The binder covers a face built mostly of β-strands, with loops along its edges, on a subtilisin inhibitor domain-containing protein from Streptosporangiales. Small and nonpolar side chains lie across this face, mixed with polar ones and bordered by lysines and arginines. Every structure and every effect on binding described here comes from a computer model, and none has been measured.

Target sequence: MMRTIGTIALCAAFLACSSSAAQAARPPKGKFKIVIAVKNGPTRGATLHCSPDSGTHPHPRAACDVVRKVGGDLTRIHVPADSGCGLEVKPYAVMITGTWRGKKVQWSKGYRNFCAMQAAAGKLLS

Starting sequence of the 74-residue minibinder: VYDFYKYYKNIYKFEDYDYDKDGNKKYYYDIYAFKFKDDPDDPNKIDKNEYYYYKYGDKGYEYYEYKEFYFDDQ

Structure prediction before any mutation:
Amino acid sequence: MMRTIGTIALCAAFLACSSSAAQAARPPKGKFKIVIAVKNGPTRGATLHCSPDSGTHPHPRAACDVVRKVGGDLTRIHVPADSGCGLEVKPYAVMITGTWRGKKVQWSKGYRNFCAMQAAAGKLLS
Amino acid sequence: VYDFYKYYKNIYKFEDYDYDKDGNKKYYYDIYAFKFKDDPDDPNKIDKNEYYYYKYGDKGYEYYEYKEFYFDDQ
């Protein structure tokens, strides 16, 4: 959280800024809450911070690479026509809320099954 | 506090906080609740899904949102 970085302002003023605390002081370019619900199954969620990459997401770097690849525009994420996924109906519902570069992000999508979700979004939805 | 589990089978709750103007932490919940609608003609076909997003503070609901959505996969 950017306000908790105020203690880092105690850093001596000129060459000490290369510390790992200085890296944590920069606000992330992306901040997301990700929720994945399975029909008649579990619901799970994670936090994801991007650039620098962190959060409770199991694969923050890989997830953020997906976000960066679409420039933070999650509406560009689609199931490829040649995904090879079958027609089994075990639906997934996804909600992502947060910010990218200071702009609000609110995105939701449904997928027929796990294969479709993975083909569309890879590690972002893991 | 409203009993989301009475009405929804798919719920996730984030516990989070902000700082007020005096610098004190103010804790809140982001609650995501999902409803999967059945197709009455085909129980394996789902035309749309709903979700509710609630931000729940120390004085009850501060914000909510409702959205319907459809499958992206064909």

Each mutant is compared with the parent sequence, meaning the best design up to that point. All swaps are in the binder.

## Position 46

Q: What does I to L at position 46 do?

A: It is predicted to strengthen binding. In this binder loop, I46 rests against the target's K39 and P91, whereas L46 reaches V89, P91 and R112. The binder also gains a backbone hydrogen bond from K37 to the target's K39, though it loses some contacts with the target's R112 and H78. Leucine branches farther from the backbone, which may suit this patch. The mutant becomes the parent sequence.

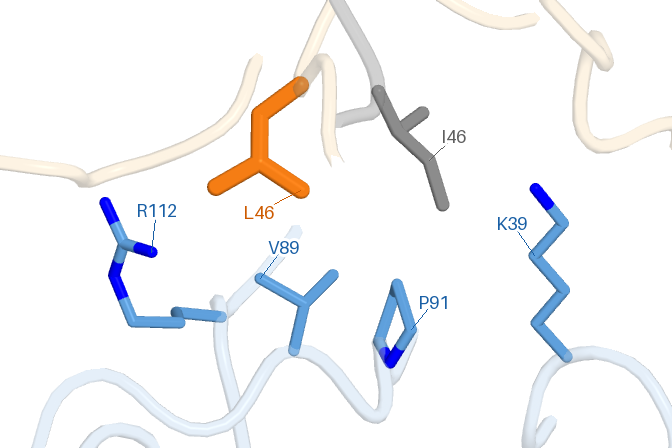
I to L at position 46 beside the target's K39, V89, P91 and R112, with the old side chain gray, the new one orange and target residues blue. In every panel, a dashed line is a polar contact in that particular model; the text follows the consensus of the predictions, so the two can differ.

## Positions 28 and 46

Q: How does a mutant with Y to M at position 28 and L to V at position 46 fare?

A: It is expected to be a weaker binder. Y28, on the second strand, only grazes the target's K33, and M28 makes no lasting contact. V46 trades the target's V89 and R112 for K39, much as isoleucine sat, and the salt bridge from binder D16 to target K33 disappears. Valine may be too short, but either swap could be responsible.

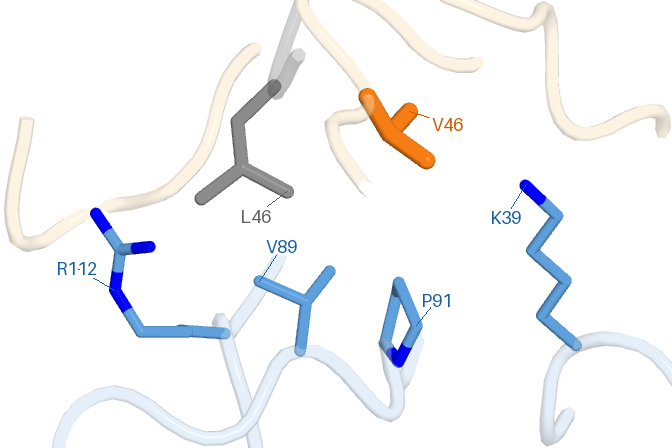
L to V at position 46, with the target's K39, V89, P91 and R112.

## Positions 34 and 70

Q: What follows from F to A at position 34 together with Y to F at position 70?

A: The pair is predicted to be tolerated, with no real gain, so the parent sequence stays. F34, on the second strand, lies over the target's V35, A37, A93 and M95, and alanine keeps only faint contact. Loop position 70 hydrogen-bonds to the target's G110 through its backbone, which either side chain allows. The contacts do not explain why removing the ring at 34 costs so little.

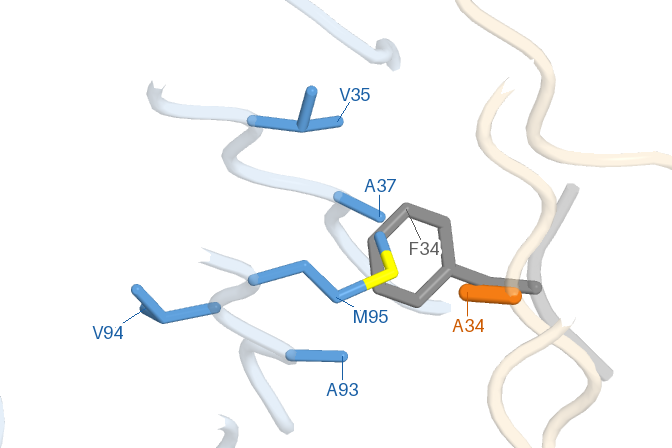
F to A at position 34, with the target's V35, A37, A93, V94 and M95.

## Positions 46 and 68

Q: What is the effect of L to F at position 46 plus E to I at position 68?

A: Together they are predicted to weaken binding. F46 keeps the target's V89 but gives up P91 and R112, while position 68, on the fourth strand, stays clear of the target in both forms. A rigid ring may fit less well than leucine, although an indirect effect of I68 cannot be excluded.

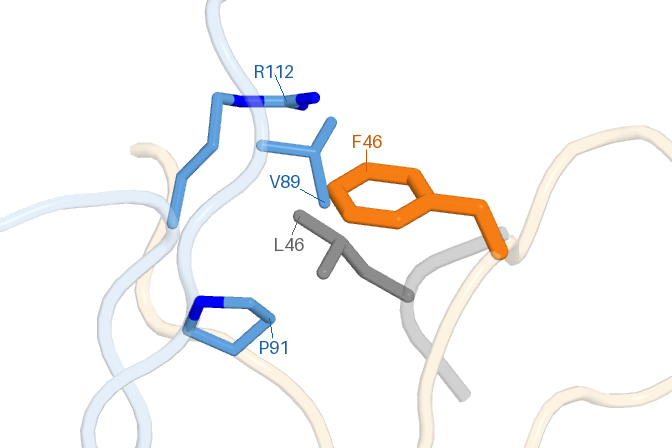
L to F at position 46, with the target's V89, P91 and R112.

## Positions 10 and 14

Q: What happens with N to S at position 10 and F to S at position 14?

A: This mutant is expected to be a much weaker binder. On the first strand, N10 hydrogen-bonds to the target's T43 and the backbone of V38 and G41, while F14 covers the target's K33, V35 and G45 to T47. S10 merely brushes the surface and S14 loses hold. Serine is probably too small for these roles, though the two losses cannot be separated here.

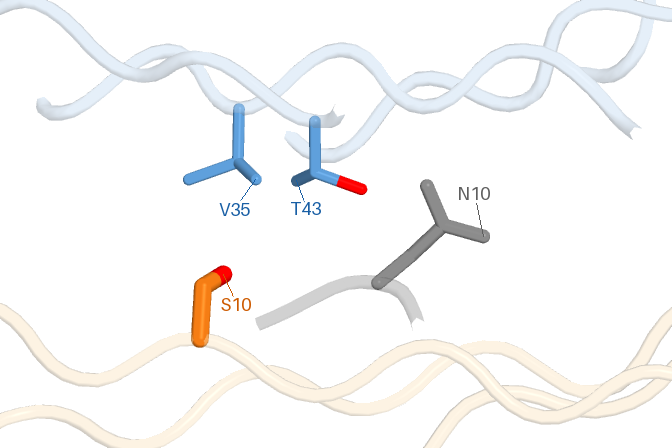
N to S at position 10 near the target's V35 and T43, with the old binder overlaid on the new pose.

## Positions 32 and 44

Q: How do Y to F at position 32 and N to L at position 44 affect the design?

A: The combination is predicted to be damaging. F32, on the second strand, still meets the target's V35, M95 and T97, but lacks the hydroxyl that hydrogen-bonds to T97. In its loop, L44 touches the target's V89 just as asparagine does. The missing bond is a plausible cause, but neither swap is tested alone.

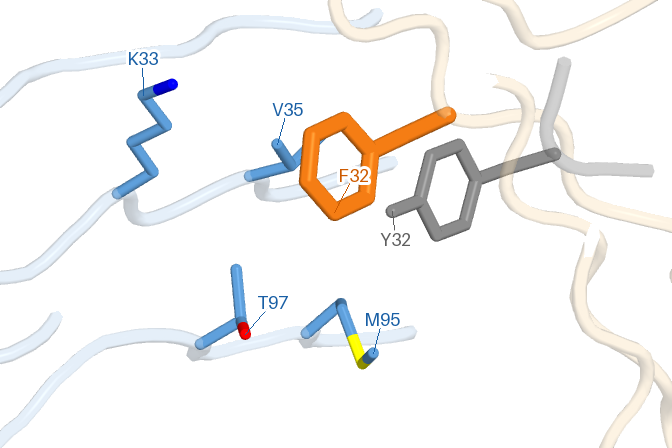
Y to F at position 32, with the target's K33, V35, M95 and T97.

## Position 14

Q: What does F to L at position 14 do?

A: Weaker binding is predicted. Leucine keeps the target's K33 and T47 but loses V35, G45 and A46. Glycine and alanine leave a shallow stretch of surface, which a flat ring probably covers better than a branched chain.

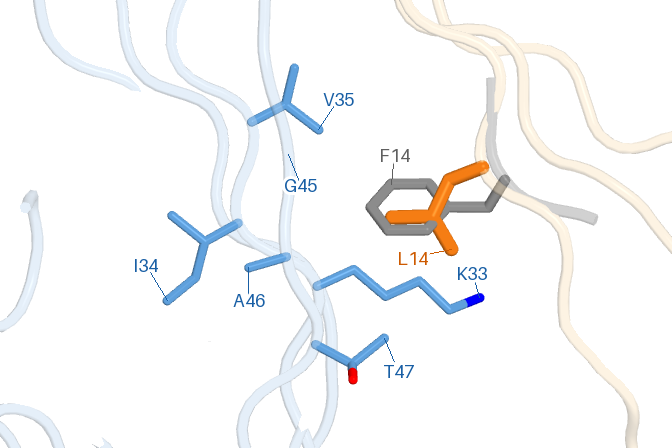
F to L at position 14, with the target's K33, V35, G45, A46 and T47.

## Position 71

Q: How does F to L at position 71 fare?

A: The swap is predicted to be damaging. F71, in a loop near the binder's end, sits against the target's P91, G110 and Y111. Leucine trades P91 for R112, and the hydrogen bond from binder Y51 to target Q106 is lost. Aromatic rings often stack well on proline, which may favor phenylalanine here.

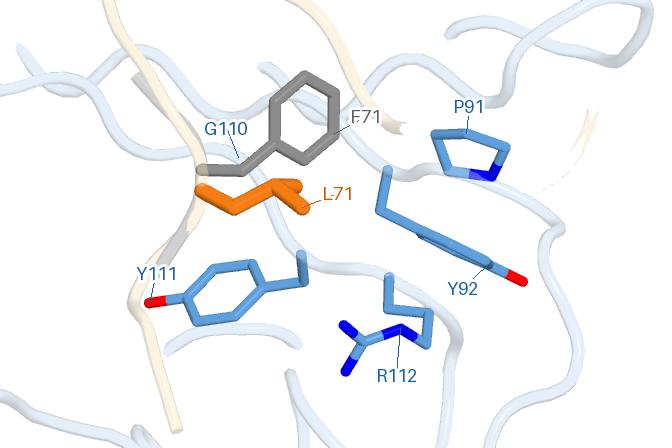
F to L at position 71, with the target's P91, G110, Y111 and R112.

## Positions 40 and 49

Q: What comes of P to E at position 40 with N to L at position 49?

A: The pair is predicted to be highly advantageous. Loop position 40 makes no persistent target contact before or after. On the third strand, N49 has none either, but L49 settles against the target's A93. The binder's I11 gains a backbone hydrogen bond to target T43, and its Y28 and Y32 engage target K33, while a few contacts, including binder L46 with target P91, drop away.

Leucine may extend the nonpolar interface, and removing proline may relax the loop, so neither swap gets sole credit. This mutant, which keeps L46, becomes the parent sequence.

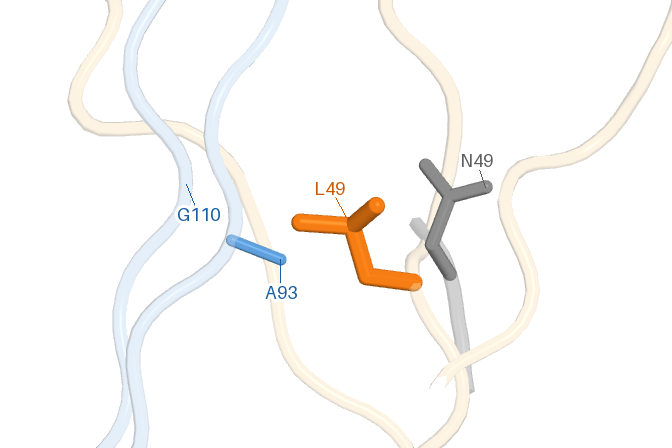
N to L at position 49, with the target's A93 and G110.

## Position 44

Q: What is the result of N to K at position 44?

A: It is predicted to weaken binding greatly. N44 touches the target's V89, but lysine finds no stable partner. The binder's I11, Y28 and Y32 also lose their links to the target's T43 and K33, suggesting a wider shift. A positive charge may be unwelcome near the target's R112.

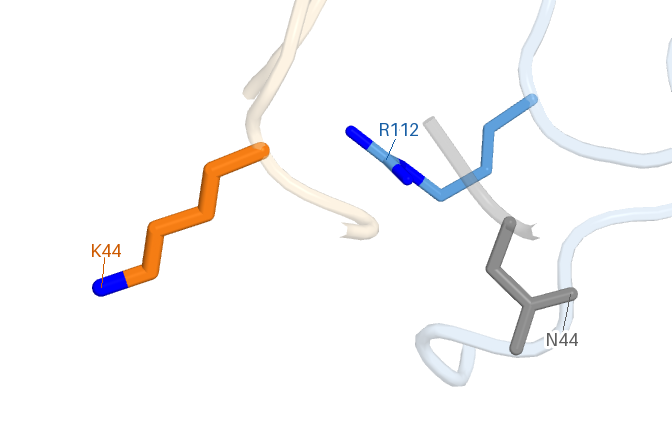
N to K at position 44 near the target's R112, with the old binder overlaid on the new pose.

## Position 51

Q: What does Y to F at position 51 do?

A: The mutant is expected to be a weaker binder. Y51, on the third strand, leans on the target's M95, and F51 adds A93, S108 and K109. Elsewhere, contacts shift both ways, with binder Y12 losing its hydrogen bond to the backbone of target G45. The tyrosine has no hydrogen bond to the target in this parent sequence, so the contacts give no clear reason for preferring it.

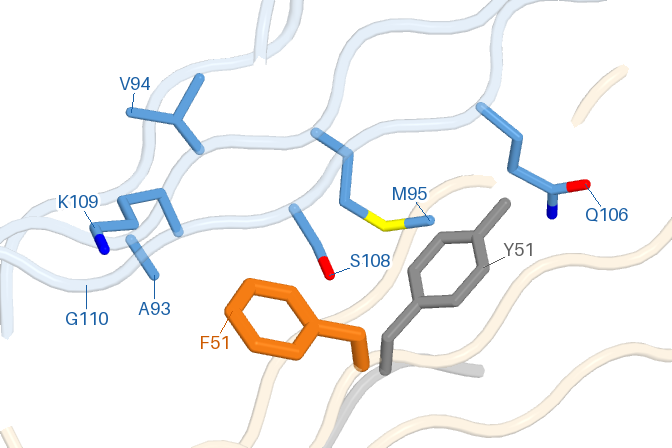
Y to F at position 51, with the target's A93, M95, Q106, S108 and K109.

## Position 72

Q: How does D to K at position 72 affect binding?

A: It is predicted to be damaging. From its loop, D72 nestles among the target's H78, V79, K109 and Y111 and hydrogen-bonds to the backbone of V79 and G110. K72 keeps none of this. A short acid probably suits the site better than a long, positive side chain beside the target's K109.

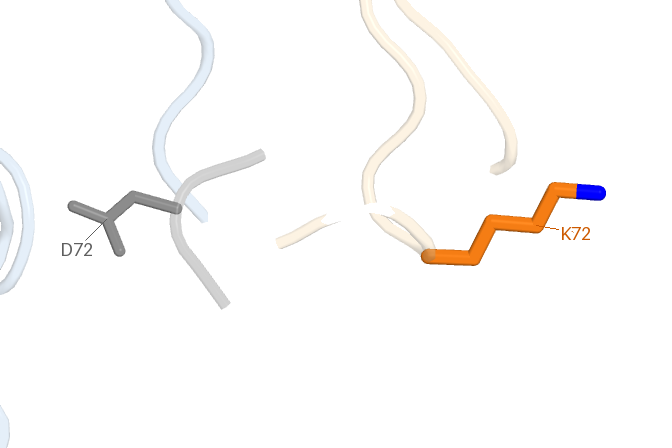
D to K at position 72, with the old binder overlaid on the new pose and no target residue near enough to draw.

## Position 10

Q: What follows from N to M at position 10?

A: The swap is predicted to weaken binding. Methionine keeps contact with the target's A37 and adds K39, but forfeits the hydrogen bonds to V38, G41 and T43. Asparagine's amide can both donate and accept such bonds, and nonpolar contact apparently does not replace them.

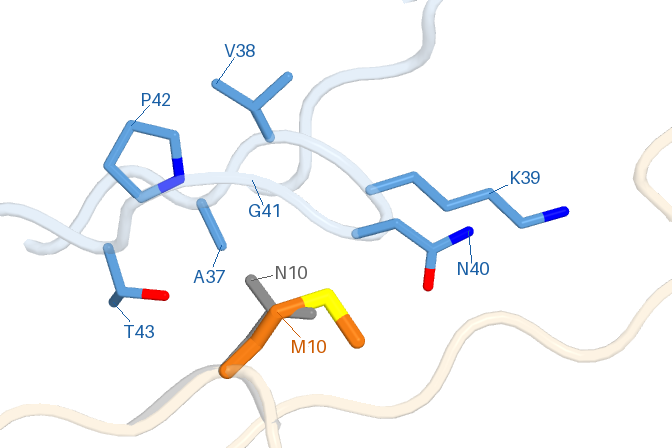
N to M at position 10, with the target's stretch from A37 to T43.

## Positions 11 and 14

Q: What happens with I to V at position 11 and F to K at position 14?

A: A much weaker binder is expected. V11 loses the backbone hydrogen bond that I11 makes to the target's T43, and K14 abandons the patch that phenylalanine covers. Lysine lacks a flat face and may be repelled by the target's K33. That fits the other swaps at position 14, though V11 may contribute too.

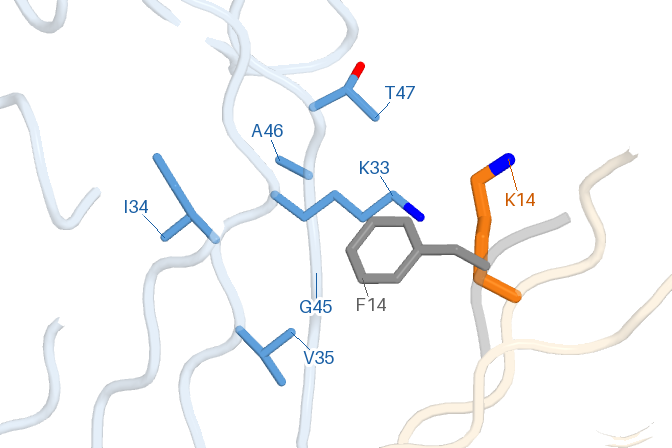
F to K at position 14, with the target's K33, V35, G45, A46 and T47.

## Position 67

Q: What does K to L at position 67 do?

A: It is predicted to be severely damaging. K67, on the fourth strand, only skims the target's Q106 and S108, and leucine skims S108 alone. Distant contacts lapse, including binder I11 with target T43 and binder Y32 with target K33. The local contacts do not account for so large an effect.

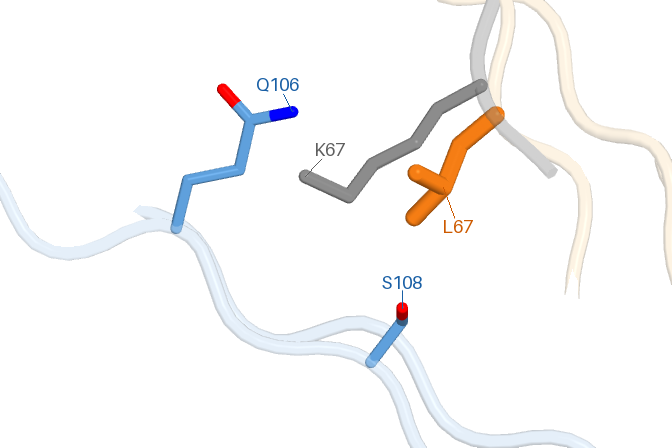
K to L at position 67, with the target's Q106 and S108.

## Position 44 again

Q: How does N to H at position 44 fare?

A: Binding is predicted to weaken greatly. Histidine leaves the target's V89 and only brushes L87 and R112, and the same links to the target's T43 and K33 vanish as with lysine. Histidine is mostly neutral, so charge alone is unlikely to explain both results. The loop may depend on asparagine's compact shape.

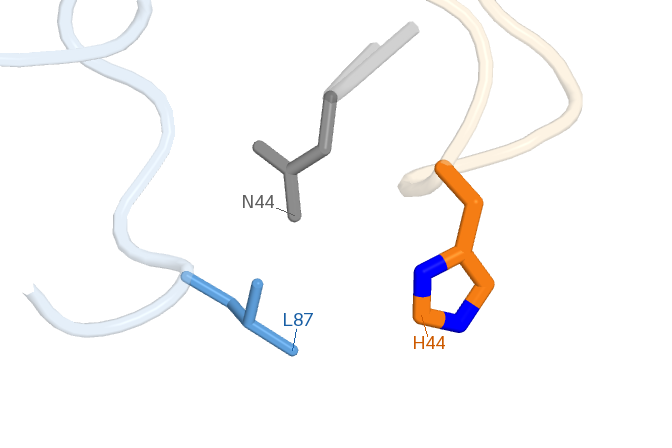
N to H at position 44 near the target's L87, with the old binder overlaid on the new pose.

## Position 40

Q: What is the effect of E to D at position 40?

A: It is predicted to be tolerated, with essentially no change, and the parent sequence stays. Neither acid holds a contact with the target, so side-chain length seems to matter little. Binder L46 regains the target's P91 without evident benefit.

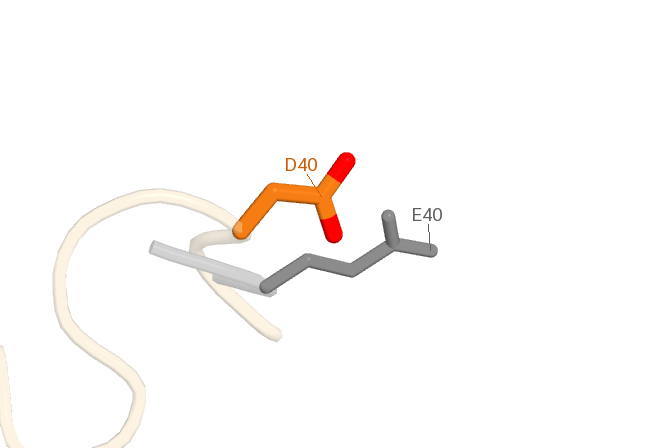
E to D at position 40, with no target residue near enough to draw.

## The overall best design

The best design carries I to L at position 46, P to E at position 40 and N to L at position 49. It is expected to be a much stronger binder than the starting design, and its interface is modelled with confidence.

Final sequence: VYDFYKYYKNIYKFEDYDYDKDGNKKYYYDIYAFKFKDDEDDPNKLDKLEYYYYKYGDKGYEYYEYKEFYFDDQ

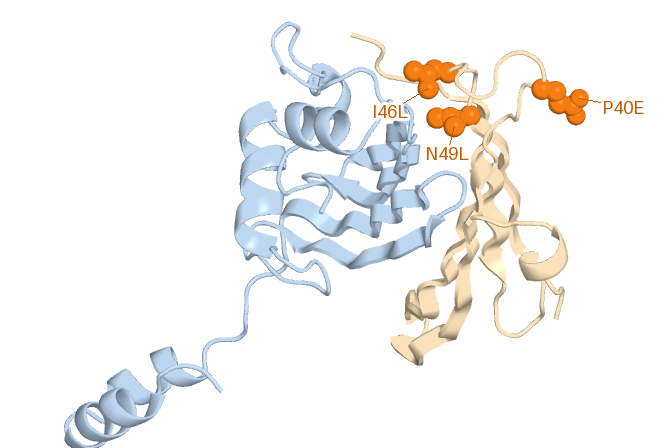
The whole final complex, with the target pale blue, the binder pale orange and the side chains that differ from the start as orange spheres.

## What this target wants

The predictions favor aromatic rings at binder position 14, over the target's G45 and A46, and at 71, against its P91. They favor tyrosine at 51 and, less certainly, at 32. Leucine suits position 46, and leucine at 49 is favored in combination with an acid at 40. The ring at 34 appears dispensable, at least alongside F70.

The polar residues to keep are binder N10 for its hydrogen bonds, D72 at the target's V79 and G110, N44 beside its V89, and K67 despite its faint contact. The binder's D16, D30, D38 and D73 form modelled salt bridges with the target's K33, K39 and R112, but are untested.

The predictions argue against lysine at 44 or 72 and probably 14, histidine at 44, a smaller side chain at 14, and nonpolar replacements at 10 or 67.